The target is an RRM domain of human heterogeneous nuclear ribonucleoprotein L.

Target sequence: RIQHPSNVLHFFNAPLEVTEENFFEICDELGVKRPSSVKVFSGKSERSSSGLLEWESKSDALETLGFLNHYQMKNPNGPYPYTLKLCFS

Starting binder sequence: MSEEEIEKIKIAKRVYKRAIKTIFNLAKLLTGKEAKGFSKKEKKKVAQEIIELINDTSETIYKILNL

Predicted starting complex, target first:
């Protein structure tokens, strides 16, 4: 199992309520392609969510990694934002 | 220089410019009105986040240029 850039990113530290539409809105805001697939893993943490994002190409995934990594998402319970983290899976 | 190499440089430039905007937004948490509601510990975490962002952006740009 060879680790190298792929079409798929793992995301971490998203709000528990994060949705596919939230990622679409962020991608549109930042001028990068929307993921073709979003899978949110839930029920594993009381504080944040994680999951998978997929694009059609490694180049699209890598550009989006550069734009979305460390994006500050609103925290509904306070002023300190959730910082979205991304990496290759 | 090939068209493919030129395109990679353009993408890296956009990523770098985006990272600068993200740093600016993080810095506003330290110096703006929002800072009044944060603890010393939270402010230190924001500063650490800026360092991590710089490091992660450098790695991403390296990967873009070597893809």
């Amino acid at each position: 199992r060879i680790q190298h850039p792929s079409n798929v990113l793992h995301f971490f530290n998203a709000p528990l309520e994060v949705t596919e539409e939230n990622f679409f809105e962020i991608c549109d805001e930042l001028g990068v392609k929307r993921p073709s697939s979003v899978k949110v893993f839930s029920g594993k943490s009381e504080r944040s969510s994680s999951g998978l994002l997929e694009w059609e190409s490694k180049s699209d995934a890598l550009e989006t990694l550069g734009f979305l990594n460390h994006y500050q998402m609103k925290n509904p319970n306070g002023p300190y934002p959730y910082t979205l983290k991304l990496c290759f899976s | 220089m090939s068209e493919e190499e030129i395109e990679k440089i353009k993408i890296a430039k956009r990523v770098y410019k985006r990272a600068i905007k993200t740093i600016f937004n993080l810095a506003k948490l330290l110096t703006g009105k929002e800072a009044k509601g944060f603890s010393k510990k939270e402010k230190k975490k924001v500063a650490q986040e800026i360092i991590e962002l710089i490091n992660d952006t450098s790695e991403t740009i390296y990967k873009i240029l070597n893809l």

All structures and binding outcomes are computational estimates, and none has been measured.

Next to the starting design, the first incumbent, the Leu53 to Val mutant is predicted to bind equally well. Either aliphatic side chain on binder helix 2 rests against target His70. The pose shifts and binder Arg14 loses its salt bridge to target Glu63, while binder Arg18 gains a hydrogen bond to the target backbone. The swap is not kept.

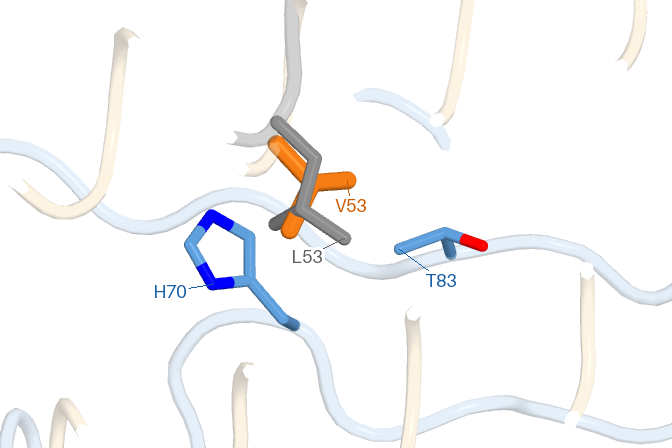
Leu53 to Val near target His70 and Thr83, with the old binder overlaid on the new pose (old side chain gray, new orange, target blue). Each close-up shows one of several predicted models, with close polar atoms joined by dashes; a bond that most other predictions lack is treated as absent in the text.

The binder bearing Glu42 to Val and Ile64 to Met is predicted to fall far short of the incumbent. The original residues, near opposite ends of helix 2, touch target Tyr80 and Leu62, respectively. The mutant cannot be placed reliably, so contacts cannot show which swap is responsible.

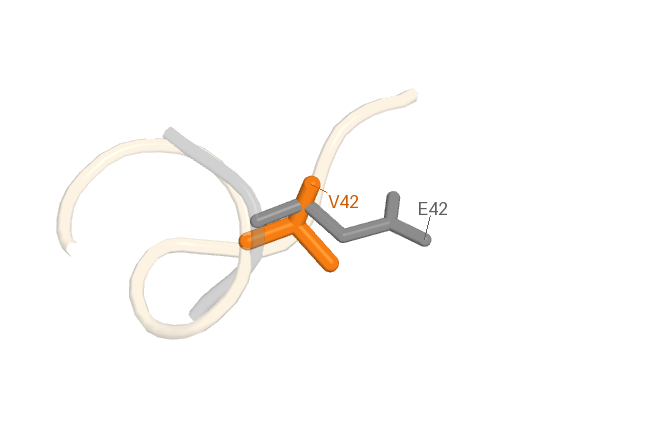
Glu42 to Val, with the old binder overlaid on the new pose and no target residue near enough to draw.

With Lys45 changed to Gln, binding is expected to stay level with the incumbent. Both side chains only graze target Tyr80 from helix 2, which suggests that the positive charge contributes little. Lysine stays.

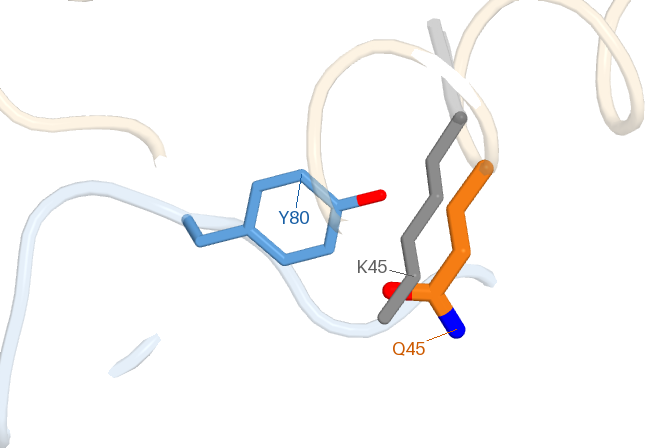
Lys45 to Gln beside target Tyr80.

Compared with the incumbent, the Arg18 to Lys mutant is modelled to bind about as well. Either residue reaches from helix 1 to target Leu30 and Phe67, probably using the aliphatic stem that both possess. The starting design remains the incumbent.

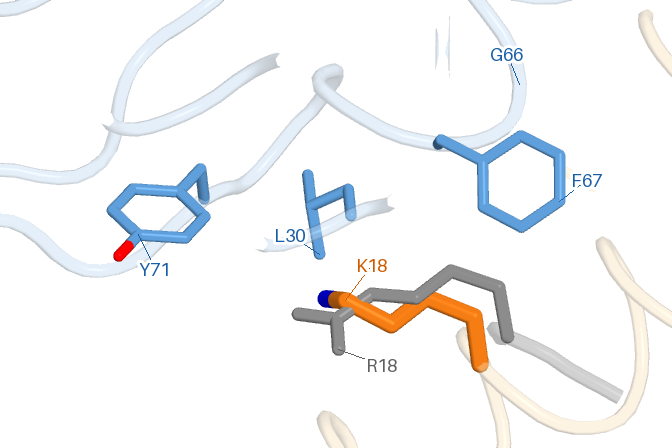
Arg18 to Lys with target Leu30, Gly66, Phe67 and Tyr71.

The binder carrying Gly37 to Lys, Leu53 to Val and Leu67 to Gln is predicted to outperform the incumbent. In the loop between the binder's helices, Lys37 lies against target Pro79, where glycine has no stable contact. At its C terminus, Gln67 trades packing against target Ser59 and Leu62 for a hydrogen bond to that serine. Binder Val53 still meets target His70 and is neutral alone, so the gain plausibly involves one or both of the other swaps. All three are carried forward.

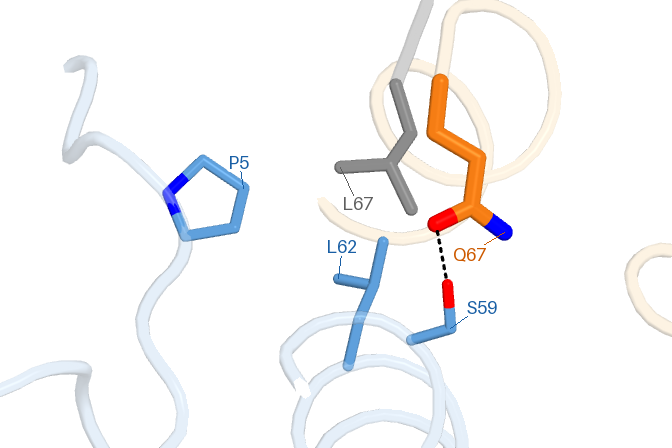
Leu67 to Gln with target Pro5, Ser59 and Leu62.

Once Asn25 to Gly, Phe38 to Tyr and Gln48 to Lys are introduced, binding is expected to match the incumbent's. The binder's loop residue Tyr38 keeps the ring against target Pro79 and Tyr80 and adds a hydrogen bond to the proline's backbone. Neither Gly25 nor Lys48 steadily engages the target. Binder Leu26 and Leu29 lose their packing, perhaps offsetting the new bond, and the swaps are set aside.

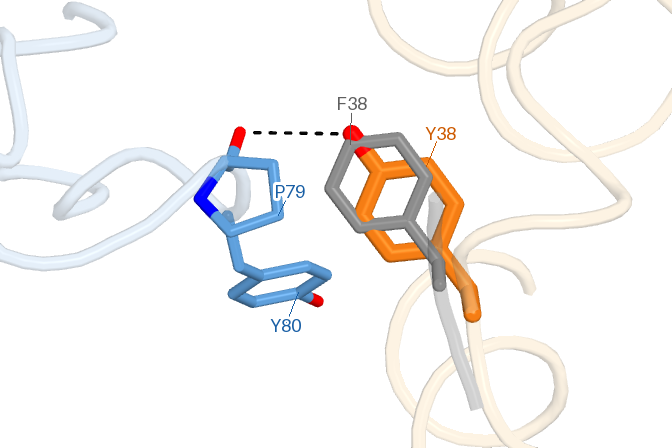
Phe38 to Tyr beside target Pro79 and Tyr80.

Against the incumbent, the mutant with Arg18 to Trp, Lys45 to Phe and Glu52 to Ser is predicted to bind far worse. The binder's new rings add packing, Trp18 with target Tyr71 and Phe45 with target Tyr80. On helix 2, however, the short, neutral Ser52 cannot maintain glutamate's salt bridge to target Lys85. That loss is a plausible cause, although the swap is not tested alone.

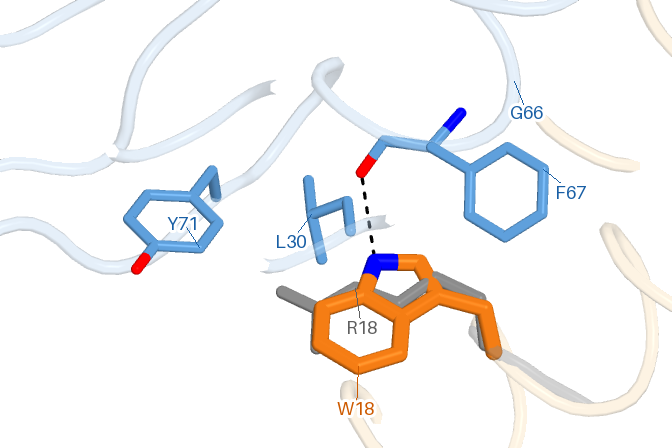
Arg18 to Trp with target Leu30, Gly66, Phe67 and Tyr71.

The binder bearing Leu26 to His surpasses the incumbent by a large predicted margin. Leucine at this helix 1 position simply leans on target Gln72. Histidine packs against target Gln72 and Thr83 and hydrogen bonds to both Gln72 and the backbone of target His70. Its ring can donate and accept hydrogen bonds, which likely suits this polar patch better than a hydrocarbon does. This mutant becomes the incumbent.

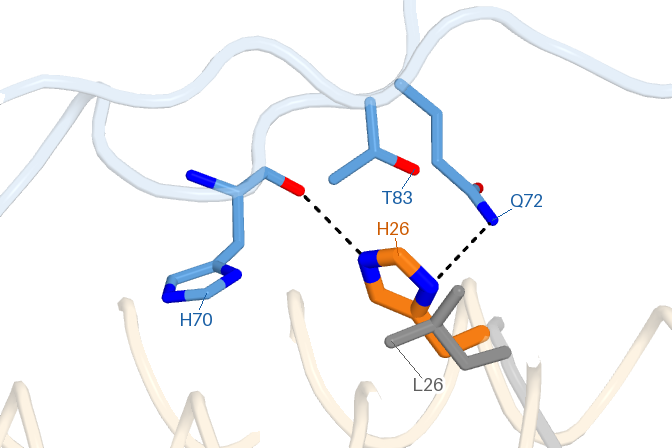
Leu26 to His with target His70, Gln72 and Thr83.

With His26 to Ser, Glu42 to Met and Ile64 to Asp, binding is expected to drop far below the incumbent's. No dependable pose emerges, so any explanation is tentative. Serine is probably too short to reproduce the histidine's hydrogen bonds, and aspartate would put a charge where isoleucine meets the nonpolar target Leu62.

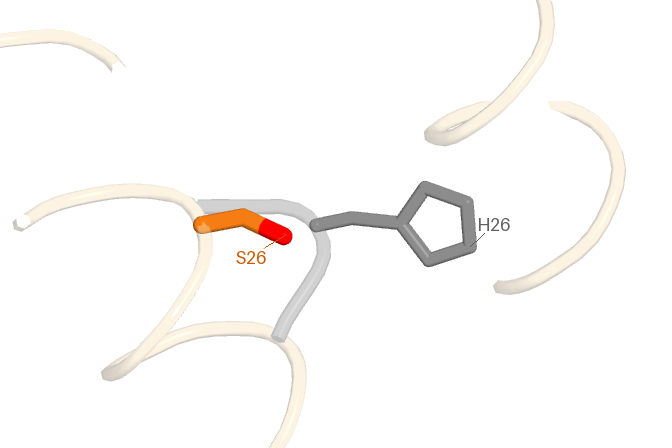
His26 to Ser, with the old binder overlaid on the new pose and no target residue near enough to draw.

Next to the incumbent, the Val46 to Ile mutant is computed to bind equally well. Both branched side chains on helix 2 sit against target Tyr80. The extra carbon appears to be tolerated without benefit, and valine is retained.

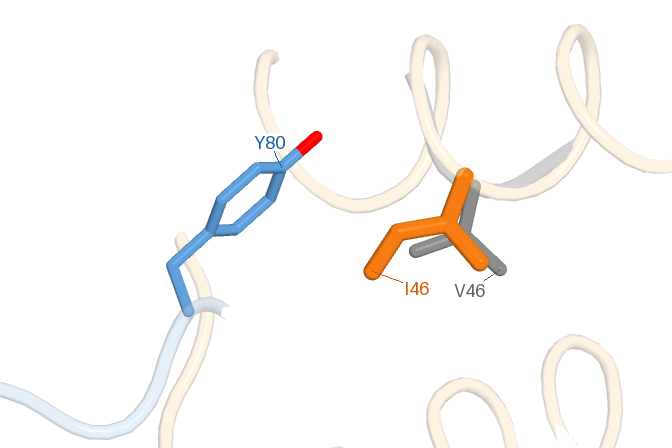
Val46 to Ile beside target Tyr80.

The binder with Leu29 to Gly, Lys45 to Val and Glu49 to Thr is predicted to underperform the incumbent severely. On helix 2, Glu49 hydrogen bonds to target His70, touches target Thr83 and pairs with target Lys85, whereas threonine merely rests against the histidine. Binder Gly29 gives up contact with target Pro81 and may loosen helix 1, while position 45 remains peripheral. Both the lost charge pair and the lost packing could contribute.

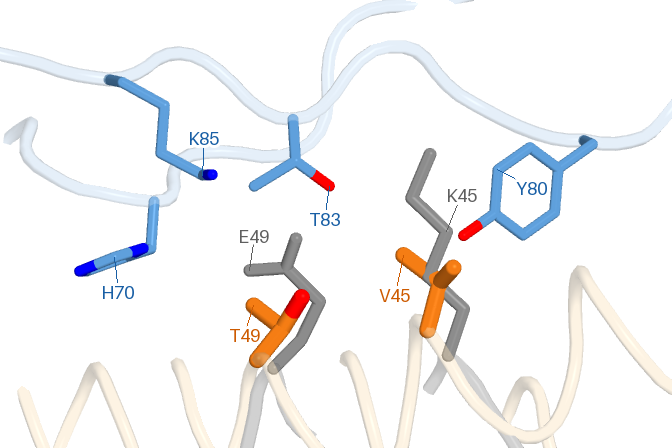
Glu49 to Thr and Lys45 to Val with target His70, Tyr80, Thr83 and Lys85.

Once Leu29 to Tyr, Val53 to Tyr and Thr60 to Leu are made, binding is expected to decrease relative to the incumbent. Each larger side chain reaches further: Tyr29 to target Tyr80, Tyr53 to target Asn69, and Leu60 to target Ile2 and Leu65. Binder His26 changes partners, however, losing its bond to the backbone of target His70 and its packing against target Gln72. The added bulk may disturb an already favorable fit.

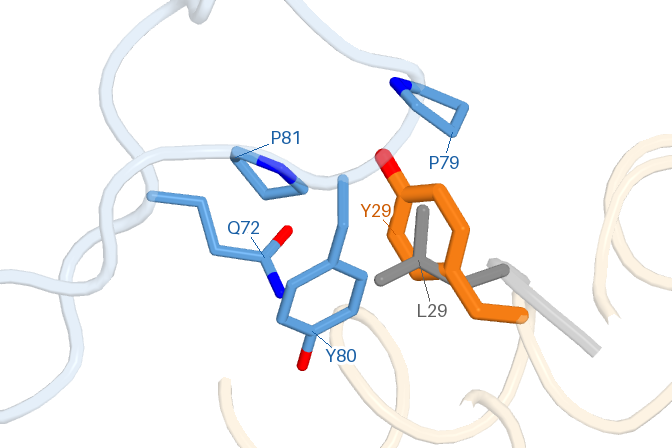
Leu29 to Tyr with target Gln72, Pro79, Tyr80 and Pro81.

Compared with the incumbent, the mutant with Ile11 to Leu and Lys63 to Leu is predicted to bind slightly better. On helix 1, Leu11 touches target Glu63 just as isoleucine does. Near the end of helix 2, Leu63 keeps the contact with target Leu62 and adds target Pro5, while binder Tyr62 settles against target Ile2. Leucine may suit this nonpolar patch better than lysine, though neither swap is isolated. Both are carried forward.

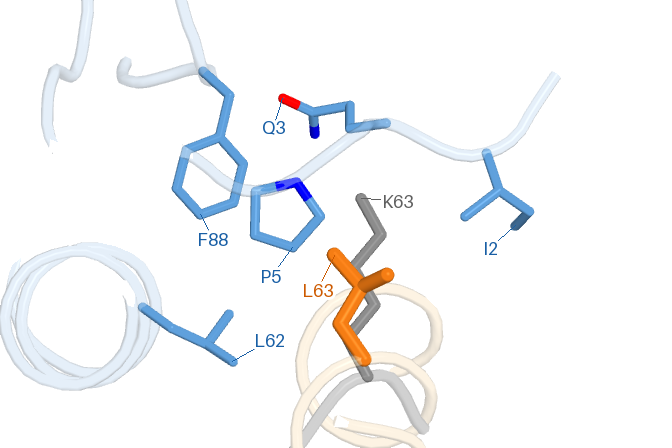
Lys63 to Leu with target Ile2, Gln3, Pro5, Leu62 and Phe88.

The binder bearing Val53 to Asn and Leu63 to Tyr trails the incumbent in predicted binding. Its Asn53 still touches target His70, and its Tyr63 adds packing with target Ile2 and Gln3 and a hydrogen bond to the latter's backbone. Elsewhere, binder His26 exchanges its hydrogen bonds to target His70 and Gln72 for one to target Thr83, which may cost more than the tyrosine gains.

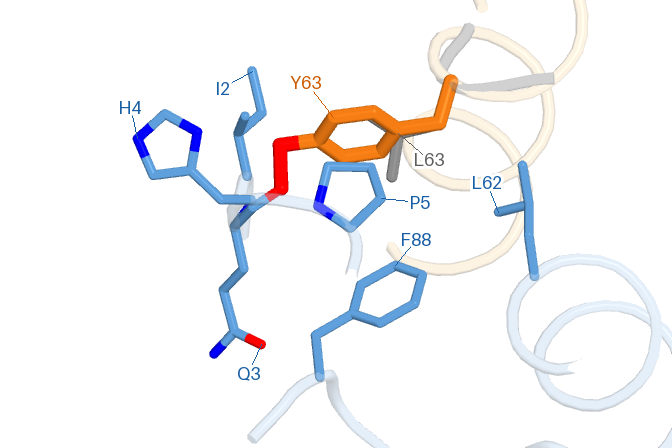
Leu63 to Tyr with target Ile2, Gln3, His4, Pro5, Leu62 and Phe88.

With Glu42 to Phe and Ile64 to Phe, binding is expected to weaken relative to the incumbent. Binder Phe42 packs against target Tyr80 and Pro81, but its backbone no longer bonds to the tyrosine. Binder Phe64 extends from target Leu62 to Glu63. Binder His26 again loses its bond to the target His70 backbone, so the rings may unsettle the fit elsewhere.

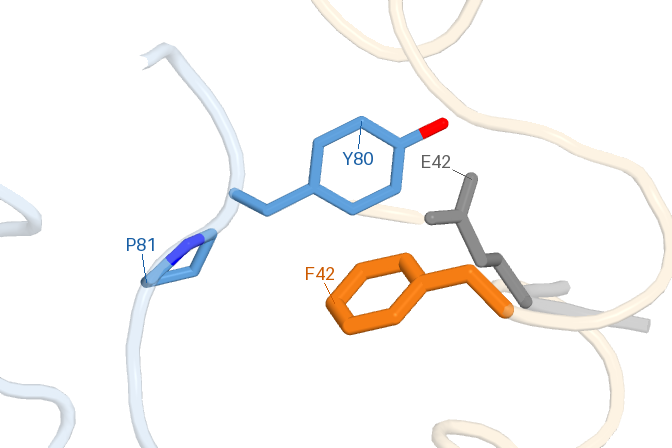
Glu42 to Phe beside target Tyr80 and Pro81.

Next to the incumbent, the mutant with Lys37 to Leu, Glu42 to Trp and Val53 to Thr is predicted to bind equally well. Its Leu37 preserves the contact with target Pro79, and its Thr53 adds a hydrogen bond to target His70. Binder Trp42 covers target Tyr80 and Pro81, and the backbone bond to that tyrosine passes to binder Ser39. A ring at position 42 is thus tolerable in this combination, but the swaps are not adopted.

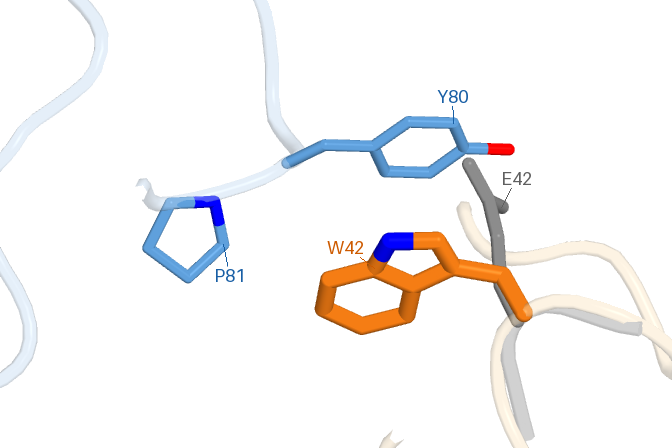
Glu42 to Trp beside target Tyr80 and Pro81.

The best design overall carries Ile11 to Leu, Leu26 to His, Gly37 to Lys, Leu53 to Val, Lys63 to Leu and Leu67 to Gln. Its interface is modelled with confidence, and it is predicted to bind far better than the start.

Final binder sequence: MSEEEIEKIKLAKRVYKRAIKTIFNHAKLLTGKEAKKFSKKEKKKVAQEIIEVINDTSETIYLILNQ

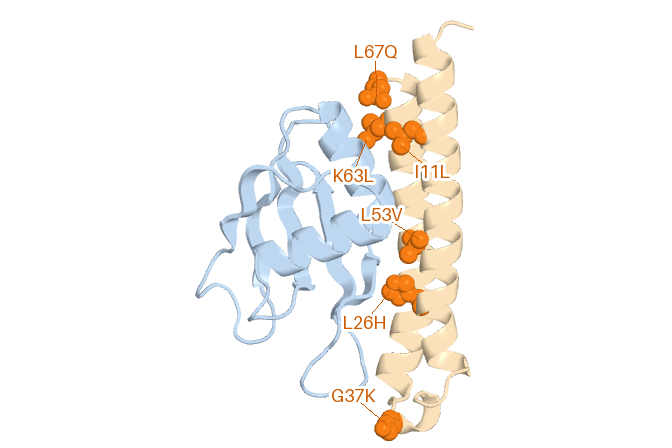
The final complex, with the target pale blue, the binder pale orange and side chains that differ from the start as orange spheres.

The predictions most clearly favor histidine at binder position 26, hydrogen bonded to target Gln72 and the His70 backbone. Combined swaps also argue for keeping binder Glu49 and Glu52 opposite target Lys85. Around this polar center, the favored binder places Val15 and the long stem of residue 18 on target Phe67, Leu29 on target Pro81, and lysine or leucine at 37 and an aromatic ring at 38 on target Pro79. Its C-terminal end offers medium-sized aliphatic residues at 63 and 64 to the target's Pro5 and Leu62 patch, and Gln67 to target Ser59. Conservative swaps at binder positions 18, 45, 46 and 53 make little predicted difference. The predictions disfavor combinations that remove either salt bridge to target Lys85, replace binder Ile64, or add bulk at the expense of the hydrogen bonds made by binder His26.